# Reshaping a minibinder against a DUF1573 domain-containing protein

The target is a DUF1573 domain-containing protein: MAKKVIICFIMLNSAAVFGQLAEFGFSDRVHKFDTTTEGEVLSHRYPFINSGDAPLVIAKHKVACECTQVTYPNQPILPGDTASIYMTFDSKGKIGWQYRTIELFANTKKSPTEIEFRVKVVNQR

The starting binder is: SPEEERQLRQEFEALLQAMLIIEQSDDDFTEEDKDELMQRFENFAALAERFMSPEQREAMRQAFQEYLEELQ

The predicted pose of the binder on its target:
């Protein structure tokens, strides 16, 4: 009953809502951290503009492990507005070169959109 | 007010977009996906407080929650 109402409502609104796309306009999709000592928590901000024609909705993200935490607005980002993806990376137990991707699932032409960071993690001496 | 109605519609459309985005991903439906959609529903429901009775909002909440649980 209520399930069919939600599905019906989704179908009625789909064409109007999904006729236009948003787009991530990142200034830089790849960040290289300086060499760091194991145990440090690193952070970075990826600023972007919505360069598309529809409000940008980020529905979820994916990372390889909980060592990477990601934050972003849960409100739609209007065309022409700016926002940022914030991340932290906990380097404990991550000795060596780390090449990591954050996948952002959104109403953009390419979904997921990928942003990256890299860091060499060394032992404390 | 017309501004409040625009905000309500914007939040509802964002919820629908999020549902479609998650459905179109090639991933299984996770607890994190459910939490995201429930949060967006709550954002919508808070704005709908002035336009719907508490009984209507709760019925809709329960239906939406049951729908999401069936996807898991």
């Amino acid at each position: 009953m209520a399930k069919k109402v939600i599905i019906c409502f989704i179908m009625l609104n789909s064409a109007a809502v999904f006729g236009q796309l948003a787009e991530f306009g990142f200034s830089d999709r790849v960040h290289k951290f300086d060499t760091t000592t194991e145990g440090e928590v690193l952070s970075h901000r990826y600023p972007f503009i919505n360069s598309g024609d529809a409000p940008l909705v980020i529905a979820k993200h994916k990372v390889a492990c909980e060592c990477t935490q990601v934050t972003y607005p849960n409100q739609p980002i209007l065309p022409g507005d700016t926002a940022s993806i914030y991340m932290t990376f906990d380097s404990k137990g991550k000795i060596g070169w780390q090449y990591r991707t954050i996948e952002l699932f959104a109403n953009t032409k390419k979904s997921p959109t990928e942003i990256e960071f890299r860091v060499k993690v060394v032992n404390q001496r | 007010s017309p501004e409040e109605e625009r905000q309500l519609r914007q939040e509802f459309e964002a919820l629908l977009q999020a549902m479609l985005i998650i459905e179109q991903s090639d991933d299984d439906f996770t607890e994190e996906d459910k939490d995201e959609l429930m949060q967006r529903f709550e954002n919508f429901a808070a704005l709908a407080e002035r336009f719907m009775s508490p009984e209507q909002r709760e019925a809709m909440r329960q239906a939406f929650q049951e729908y999401l649980e069936e996807l898991q």

All structures and binding effects here are computed rather than measured, so they may be mistaken.

## Ala14Ile

Ala14, in the binder's first helix, rests against target Pro76. If we make Ala14Ile, do we lose predicted affinity?

Yes, it falls sharply, and the starting design remains the incumbent. The candidate cannot be placed reliably on the target, perhaps because a branched side chain overfills a space suited to a methyl group.

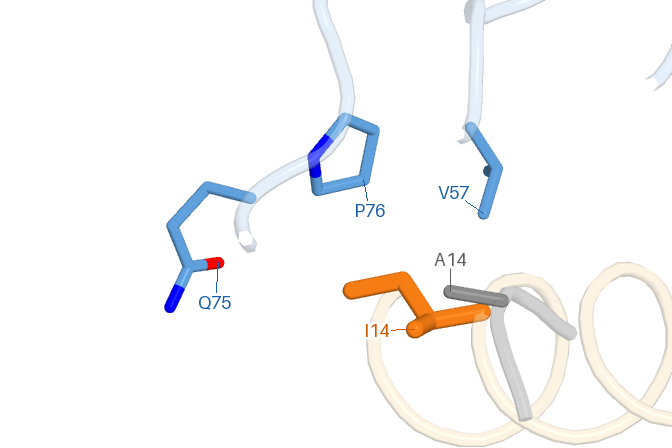
Ala14Ile near target Val57, Gln75 and Pro76, with the old side chain gray, the new one orange and target residues blue. Only one of the repeated predictions is pictured each time, with dashes for its possible hydrogen bonds; only those that persist from model to model count as bonds in the text.

## Ala63Leu

Ala63, in the binder's third helix, has no consistent target contact. Is Ala63Leu likely to harm binding?

No, it is predicted to be neutral, and the incumbent stays. Leucine finds no lasting partner either, so its extra hydrophobic surface probably goes unused.

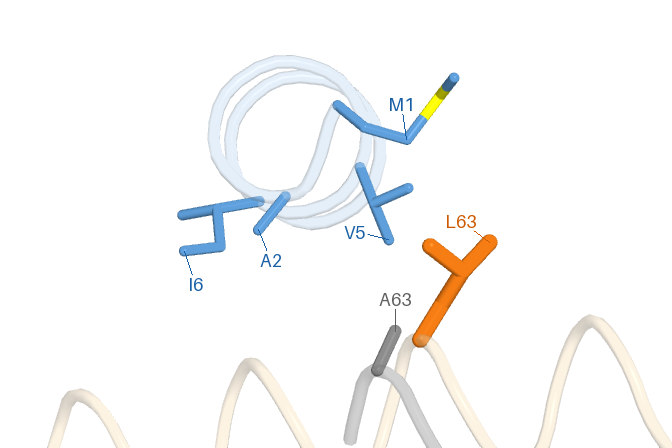
Ala63Leu with target Met1, Ala2, Val5 and Ile6.

## Glu36Arg

Glu36, in the binder's second helix, touches target Ala59. Does Glu36Arg represent an improvement in predicted binding?

Yes, and it becomes the incumbent. Arginine lies against target Tyr72 and Asn74, hydrogen-bonding to Asn74 and the Pro73 backbone. Its long reach and hydrogen-bond donors, which the glutamate side chain lacks, plausibly suit this loop.

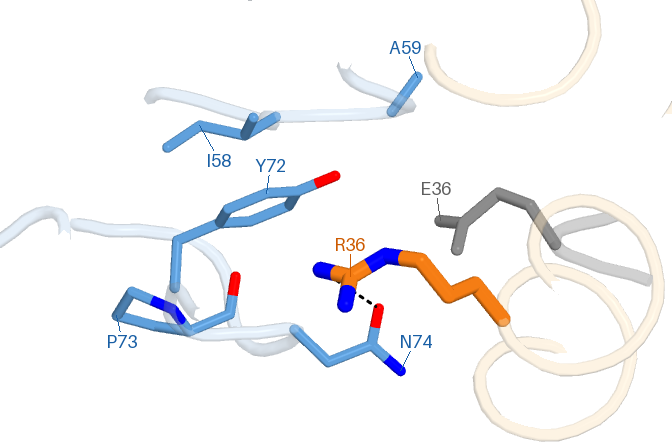
Glu36Arg with target Ala59, Tyr72, Pro73 and Asn74.

## Arg40Tyr, Gln56Arg and Glu70Gln

Arg40, in the binder's second helix, hydrogen-bonds to target Ile58 and Asn74. In its third helix, Gln56 has no regular partner and Glu70 bonds to the target's Lys3 backbone. Are Arg40Tyr, Gln56Arg and Glu70Gln together harmful or helpful to the modelled complex?

Helpful, and all three carry forward. Binder Tyr40 keeps the backbone bond to target Ile58 and leans on Val57 and Asn74, while binder Arg56 and Gln70 make no lasting contact. The aromatic ring may supply the gain, but its effect is not isolated.

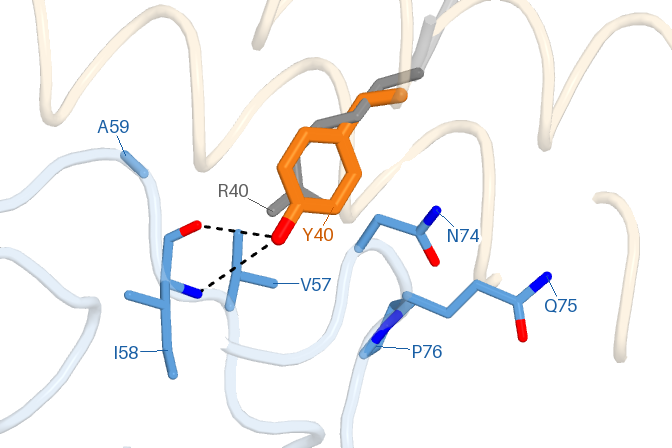
Arg40Tyr with target Val57, Ile58 and Asn74.

## Ile22Val

Ile22, in the binder's first helix, sits against target Ala59. Does Ile22Val damage binding?

It does; predicted binding suffers, so isoleucine stays. Valine only grazes target Ala59 and Lys60, suggesting that one carbon fewer leaves this spot underfilled.

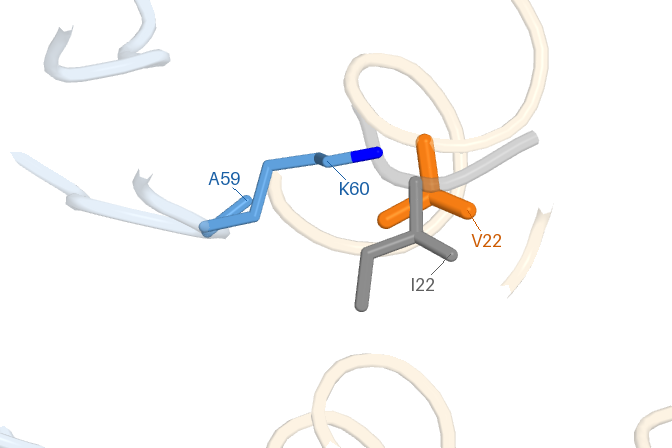
Ile22Val with target Ala59 and Lys60.

## Gln10Arg, Glu11Met and Ser25Glu

In the binder's first helix, Gln10 touches target Pro55 and Glu11 brushes target Pro76; in the following loop, Ser25 meets target Phe105. Plainly, do Gln10Arg, Glu11Met and Ser25Glu help or harm?

They greatly harm predicted binding, and none is kept. Arginine hydrogen-bonds to target Gln20, methionine covers target Pro55, Pro76 and Leu78, and glutamate still meets Phe105. However, the binder shifts, pulling its Ala14 off target Pro76 and its Ile21 off target Ala59. Those losses may outweigh the gains, though no single replacement can be blamed.

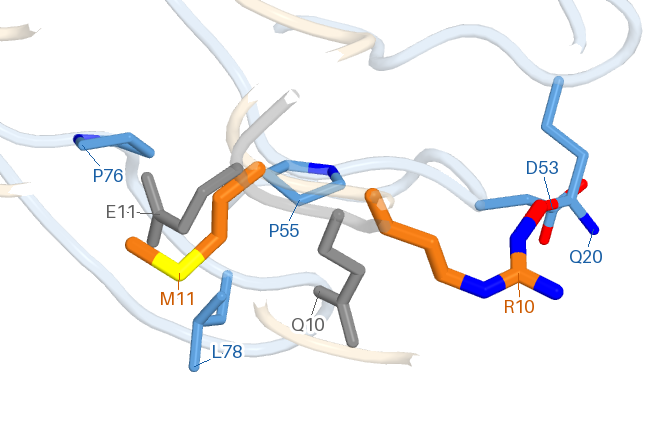
Gln10Arg and Glu11Met with target Gln20, Pro55, Pro76 and Leu78, the old binder overlaid on the new pose.

## Glu13Ile, Leu16Phe and Tyr40Arg

In the binder's first helix, Glu13 touches target Val17, and Leu16 touches target Ile10 and Phe18. Binder Tyr40 engages target Val57, Ile58 and Asn74. If we make Glu13Ile, Leu16Phe and Tyr40Arg, do we lose predicted affinity?

Yes, a great deal, and the incumbent stands. On the target, isoleucine still meets Val17, phenylalanine meets Met11 and Phe18, and arginine restores its Asn74 bonds but leaves Val57. Losing the tyrosine may matter, although the other replacements could also be responsible.

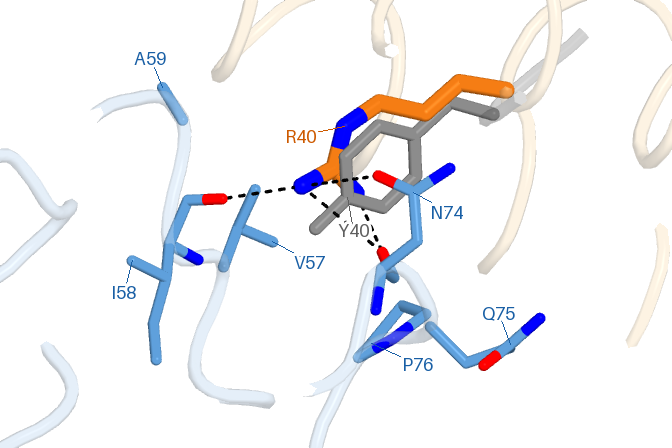
Tyr40Arg with target Val57, Ile58 and Asn74.

## Gln10Leu

Binder Gln10 lies against target Pro55. Is Gln10Leu likely to be harmful to binding?

No, it is predicted to be beneficial, giving a new incumbent. Leucine spans target Pro55, Pro76 and Leu78. This nonpolar patch probably suits a hydrocarbon side chain better than a polar amide.

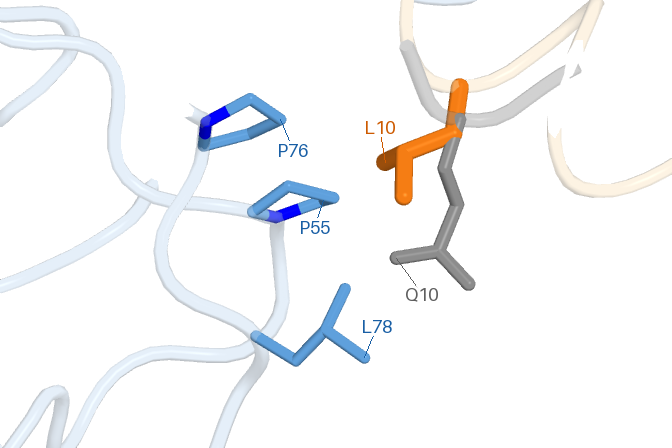
Gln10Leu with target Pro55, Pro76 and Leu78.

## Gln17Glu

Gln17, in the binder's first helix, contacts target Phe18, Val57 and Asn107. Does Gln17Glu represent an improvement?

No; predicted binding is about the same, and glutamine stays. The binder shifts, yet glutamate keeps the same neighbours, suggesting that the amide is not essential.

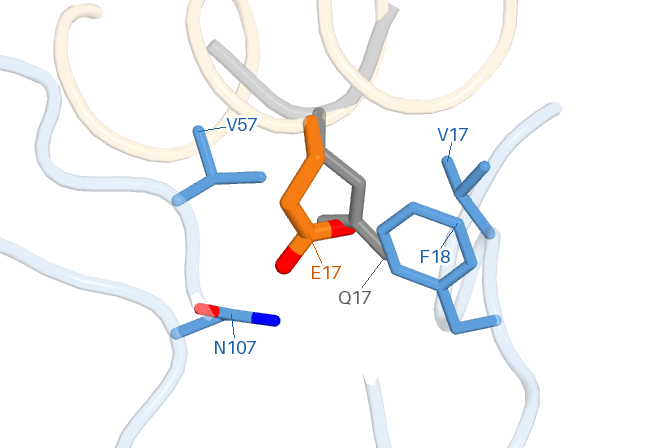
Gln17Glu with target Phe18, Val57 and Asn107, the old binder overlaid on the new pose.

## Gln17Met

With binder Gln17 still among target Phe18, Val57 and Asn107, is Gln17Met harmful or helpful to the modelled complex?

Neither; it is roughly neutral and is not adopted. Methionine touches the same residues. The site seems to accept a flexible side chain of about this length, whether polar, charged or nonpolar.

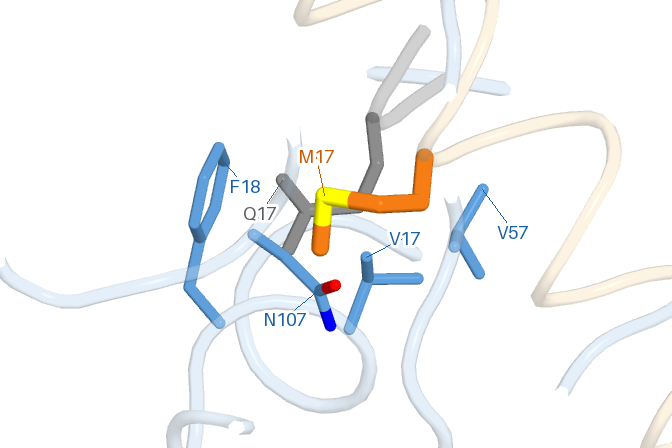
Gln17Met with target Val17, Phe18, Val57 and Asn107.

## Gln39Ile

Gln39, in the binder's second helix, rests on target Asn74. Does Gln39Ile damage binding?

It doesn't; predicted binding improves, and this candidate becomes the incumbent. Isoleucine keeps that contact, while binder Arg36 gains a hydrogen bond to target Asn74 and binder Asn43 gains one to target Gln75. The benefit may be indirect, with a compact side chain letting its neighbours settle against the loop.

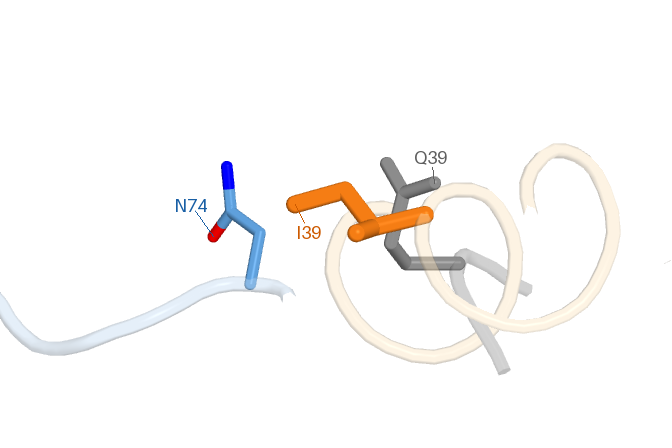
Gln39Ile with target Asn74.

## Phe12Trp

Phe12, in the binder's first helix, makes no persistent contact with the target. Put plainly, does Phe12Trp help or harm predicted binding?

Neither, really, so the incumbent is unchanged. Tryptophan also stays out of the interface, which probably explains why the larger ring matters little.

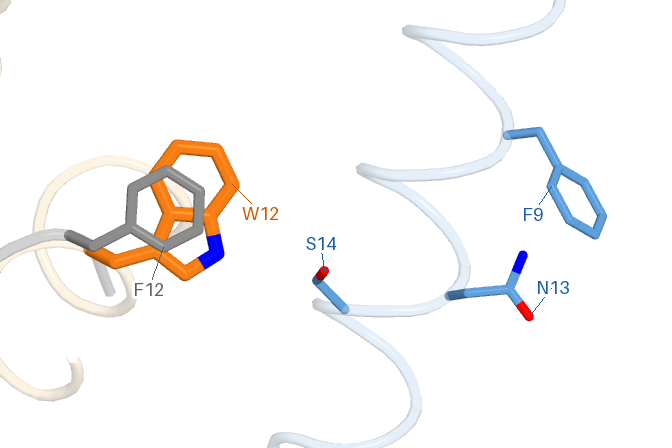
Phe12Trp with target Phe9, Asn13 and Ser14.

## Asn43Gln, Met60Leu and Ala63Glu

Asn43, in the binder's second helix, hydrogen-bonds to target Gln75 and the Asn74 backbone. Met60 and Ala63, in its third, lack regular partners. If we make Asn43Gln, Met60Leu and Ala63Glu, do we lose predicted affinity?

Yes, it falls, and all three are dropped. Glutamine keeps only the backbone bond, leucine reaches target Phe9, and glutamate reaches target Val5. The binder shifts, taking its Leu10 and Ala14 off target Pro76. That disruption could explain the loss, but cannot be traced to one replacement.

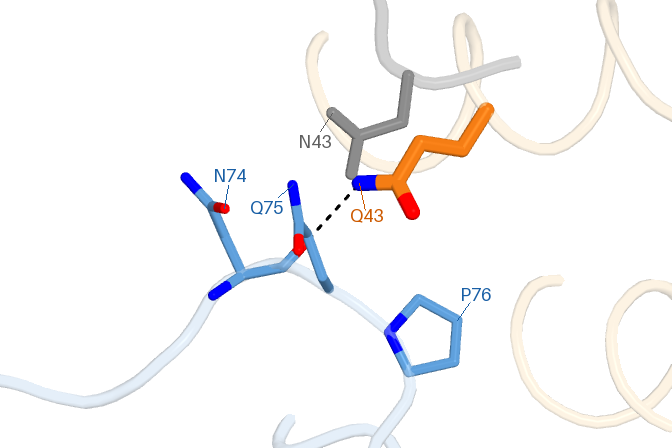
Asn43Gln with target Asn74, Gln75 and Pro76.

## Ile21Ser

Ile21, in the binder's first helix, nestles among target Ala59, Phe105, Ala106 and Asn107. Is Ile21Ser likely to be harmful?

Yes, the predicted harm is large, and isoleucine stays. Serine reaches only target Ala106. A small polar side chain presumably leaves this largely hydrophobic surface uncovered.

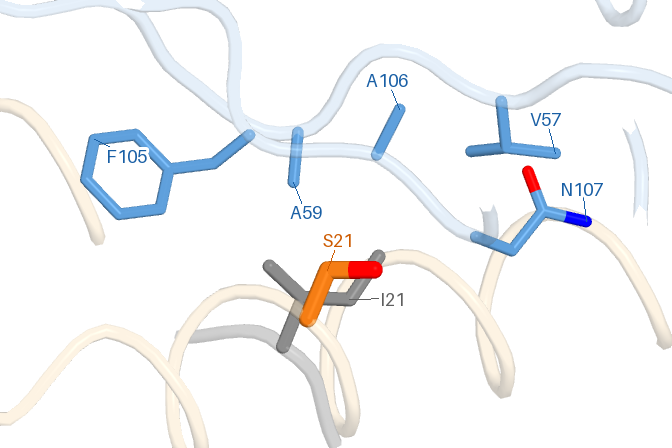
Ile21Ser with target Ala59, Phe105, Ala106 and Asn107.

## Ile39Trp

Binder Ile39 touches target Asn74. Does Ile39Trp represent an improvement in predicted binding?

No, a large regression, and the incumbent holds. Tryptophan still touches Asn74, but the hydrogen bonds from binder Arg36 and Asn43 that arrive with isoleucine disappear. The bulky ring may disturb how these neighbours meet the loop.

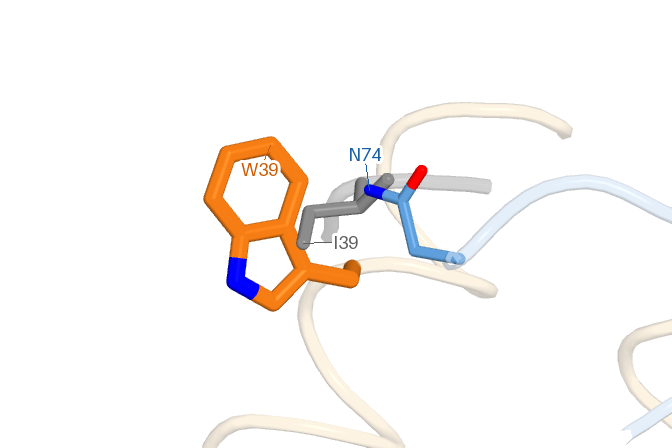
Ile39Trp with target Asn74.

## Glu11Met

Binder Glu11 only skims target Gln75 and Pro76. Is Glu11Met alone harmful or helpful to the modelled complex?

Harmful, so glutamate remains. Methionine sits more firmly on target Pro76, but binder Asn43 loses its bond to target Gln75. The added nonpolar contact may come at the expense of the fit nearby.

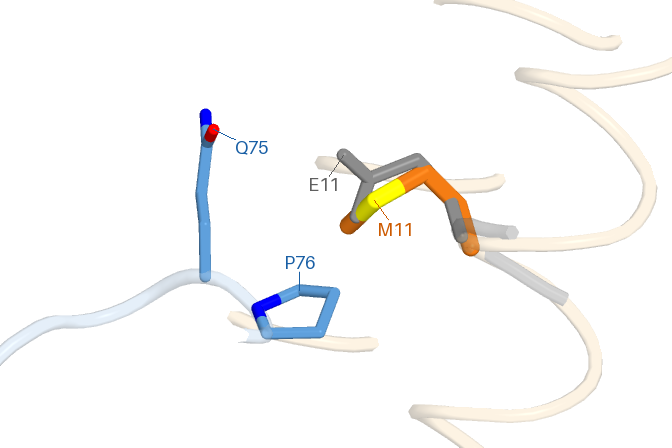
Glu11Met with target Gln75 and Pro76.

## Ala14Met

Binder Ala14 still lies against target Pro76. Does Ala14Met damage binding?

It does; predicted binding suffers badly, and alanine is retained. No dependable bound arrangement emerges. Since flexible methionine fares like branched isoleucine, size is the likely problem.

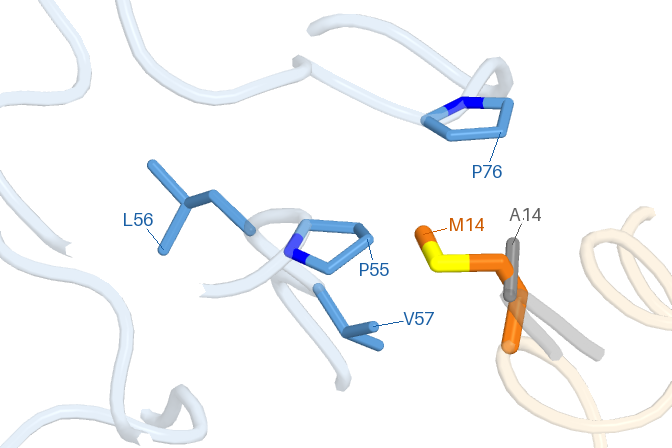
Ala14Met with target Pro55, Leu56, Val57 and Pro76.

## Asp33Glu

Asp33, in the binder's second helix, forms a salt bridge with target Lys60. In plain terms, does Asp33Glu help or harm?

It harms predicted binding greatly and is discarded. Glutamate keeps the salt bridge and also lies along the lysine. Binder Asn43 loses its bond to target Gln75, but the contacts do not readily explain so large a drop.

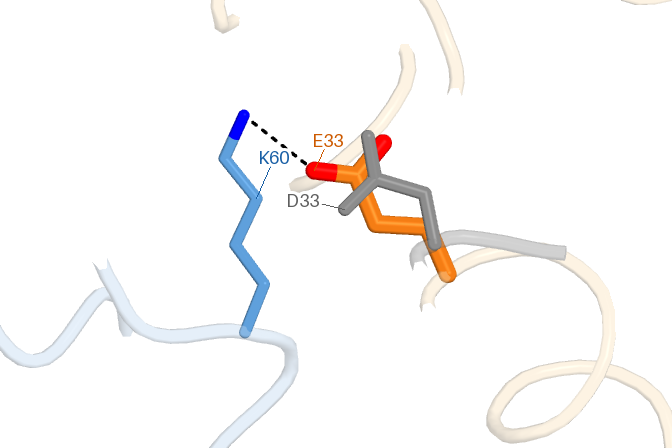
Asp33Glu with target Lys60.

## Ile21Ser, Ile22Val and Asp27Glu

Binder Ile21 covers the target surface around Ala59 and Phe105, and binder Ile22 touches target Ala59 and Lys60. Asp27, in the binder's loop, forms salt bridges with target Lys60 and Lys62. If we make Ile21Ser, Ile22Val and Asp27Glu, do we lose predicted affinity?

Yes, it falls steeply, and none is kept. The candidate's position on the target becomes uncertain. Both isoleucine replacements are unfavorable alone and may suffice to explain this, leaving the effect of Asp27Glu unknown.

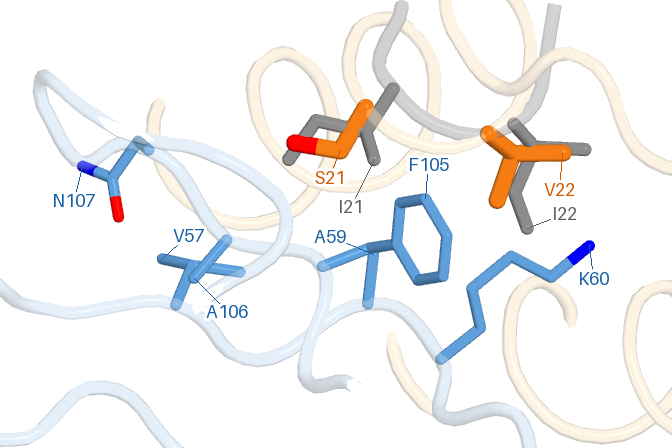
Ile21Ser and Ile22Val with target Ala59, Lys60, Phe105, Ala106 and Asn107.

## The design with Gln10Leu, Glu36Arg, Gln39Ile, Arg40Tyr, Gln56Arg and Glu70Gln

The best design overall carries these six replacements, has a confidently modelled interface, and is predicted to bind far better than the start.

Its sequence is: SPEEERQLRLEFEALLQAMLIIEQSDDDFTEEDKDRLMIYFENFAALAERFMSPERREAMRQAFQEYLEQLQ

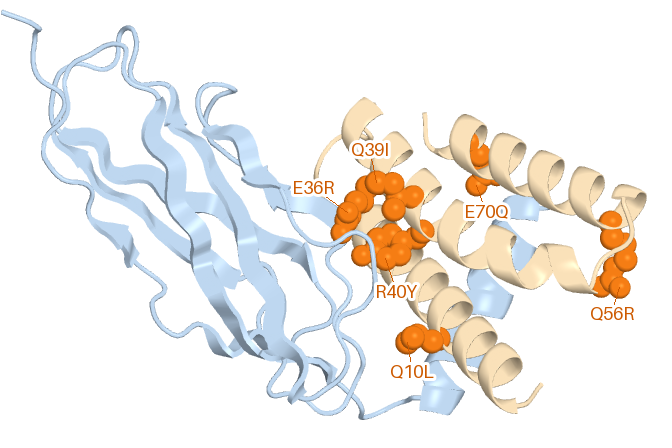
The whole final complex, with the target pale blue, the binder pale orange and side chains that differ from the start as orange spheres.

What does this target want from a binder? Along the binder's first helix, the predictions favor nonpolar side chains of well-matched size. Leucine at 10 covers target Pro55, Pro76 and Leu78, a small alanine at 14 fits against target Pro76, and isoleucines at 21 and 22 fill the surface around target Ala59 and Phe105. Binder positions 12, 17 and 63 tolerate the single replacements tried, without gain.

Along the binder's second helix, the predictions favor hydrogen bonding to target Ile58 and the loop from Pro73 to Gln75. Binder Arg36 and a compact Ile39 each have support from a single replacement, while the case for Tyr40 and Asn43 rests on contacts and combined changes. Binder Asp27 and Asp33 pair with the target's lysines, and at 33 aspartate is strongly preferred to glutamate despite the identical charge.

The predictions argue against enlarging binder position 14, shrinking 21 or 22, and placing tryptophan at 39 or methionine at 11. They also disfavor candidates that add contacts while loosening the hold on target Pro76 or losing the bond from binder Asn43 to target Gln75.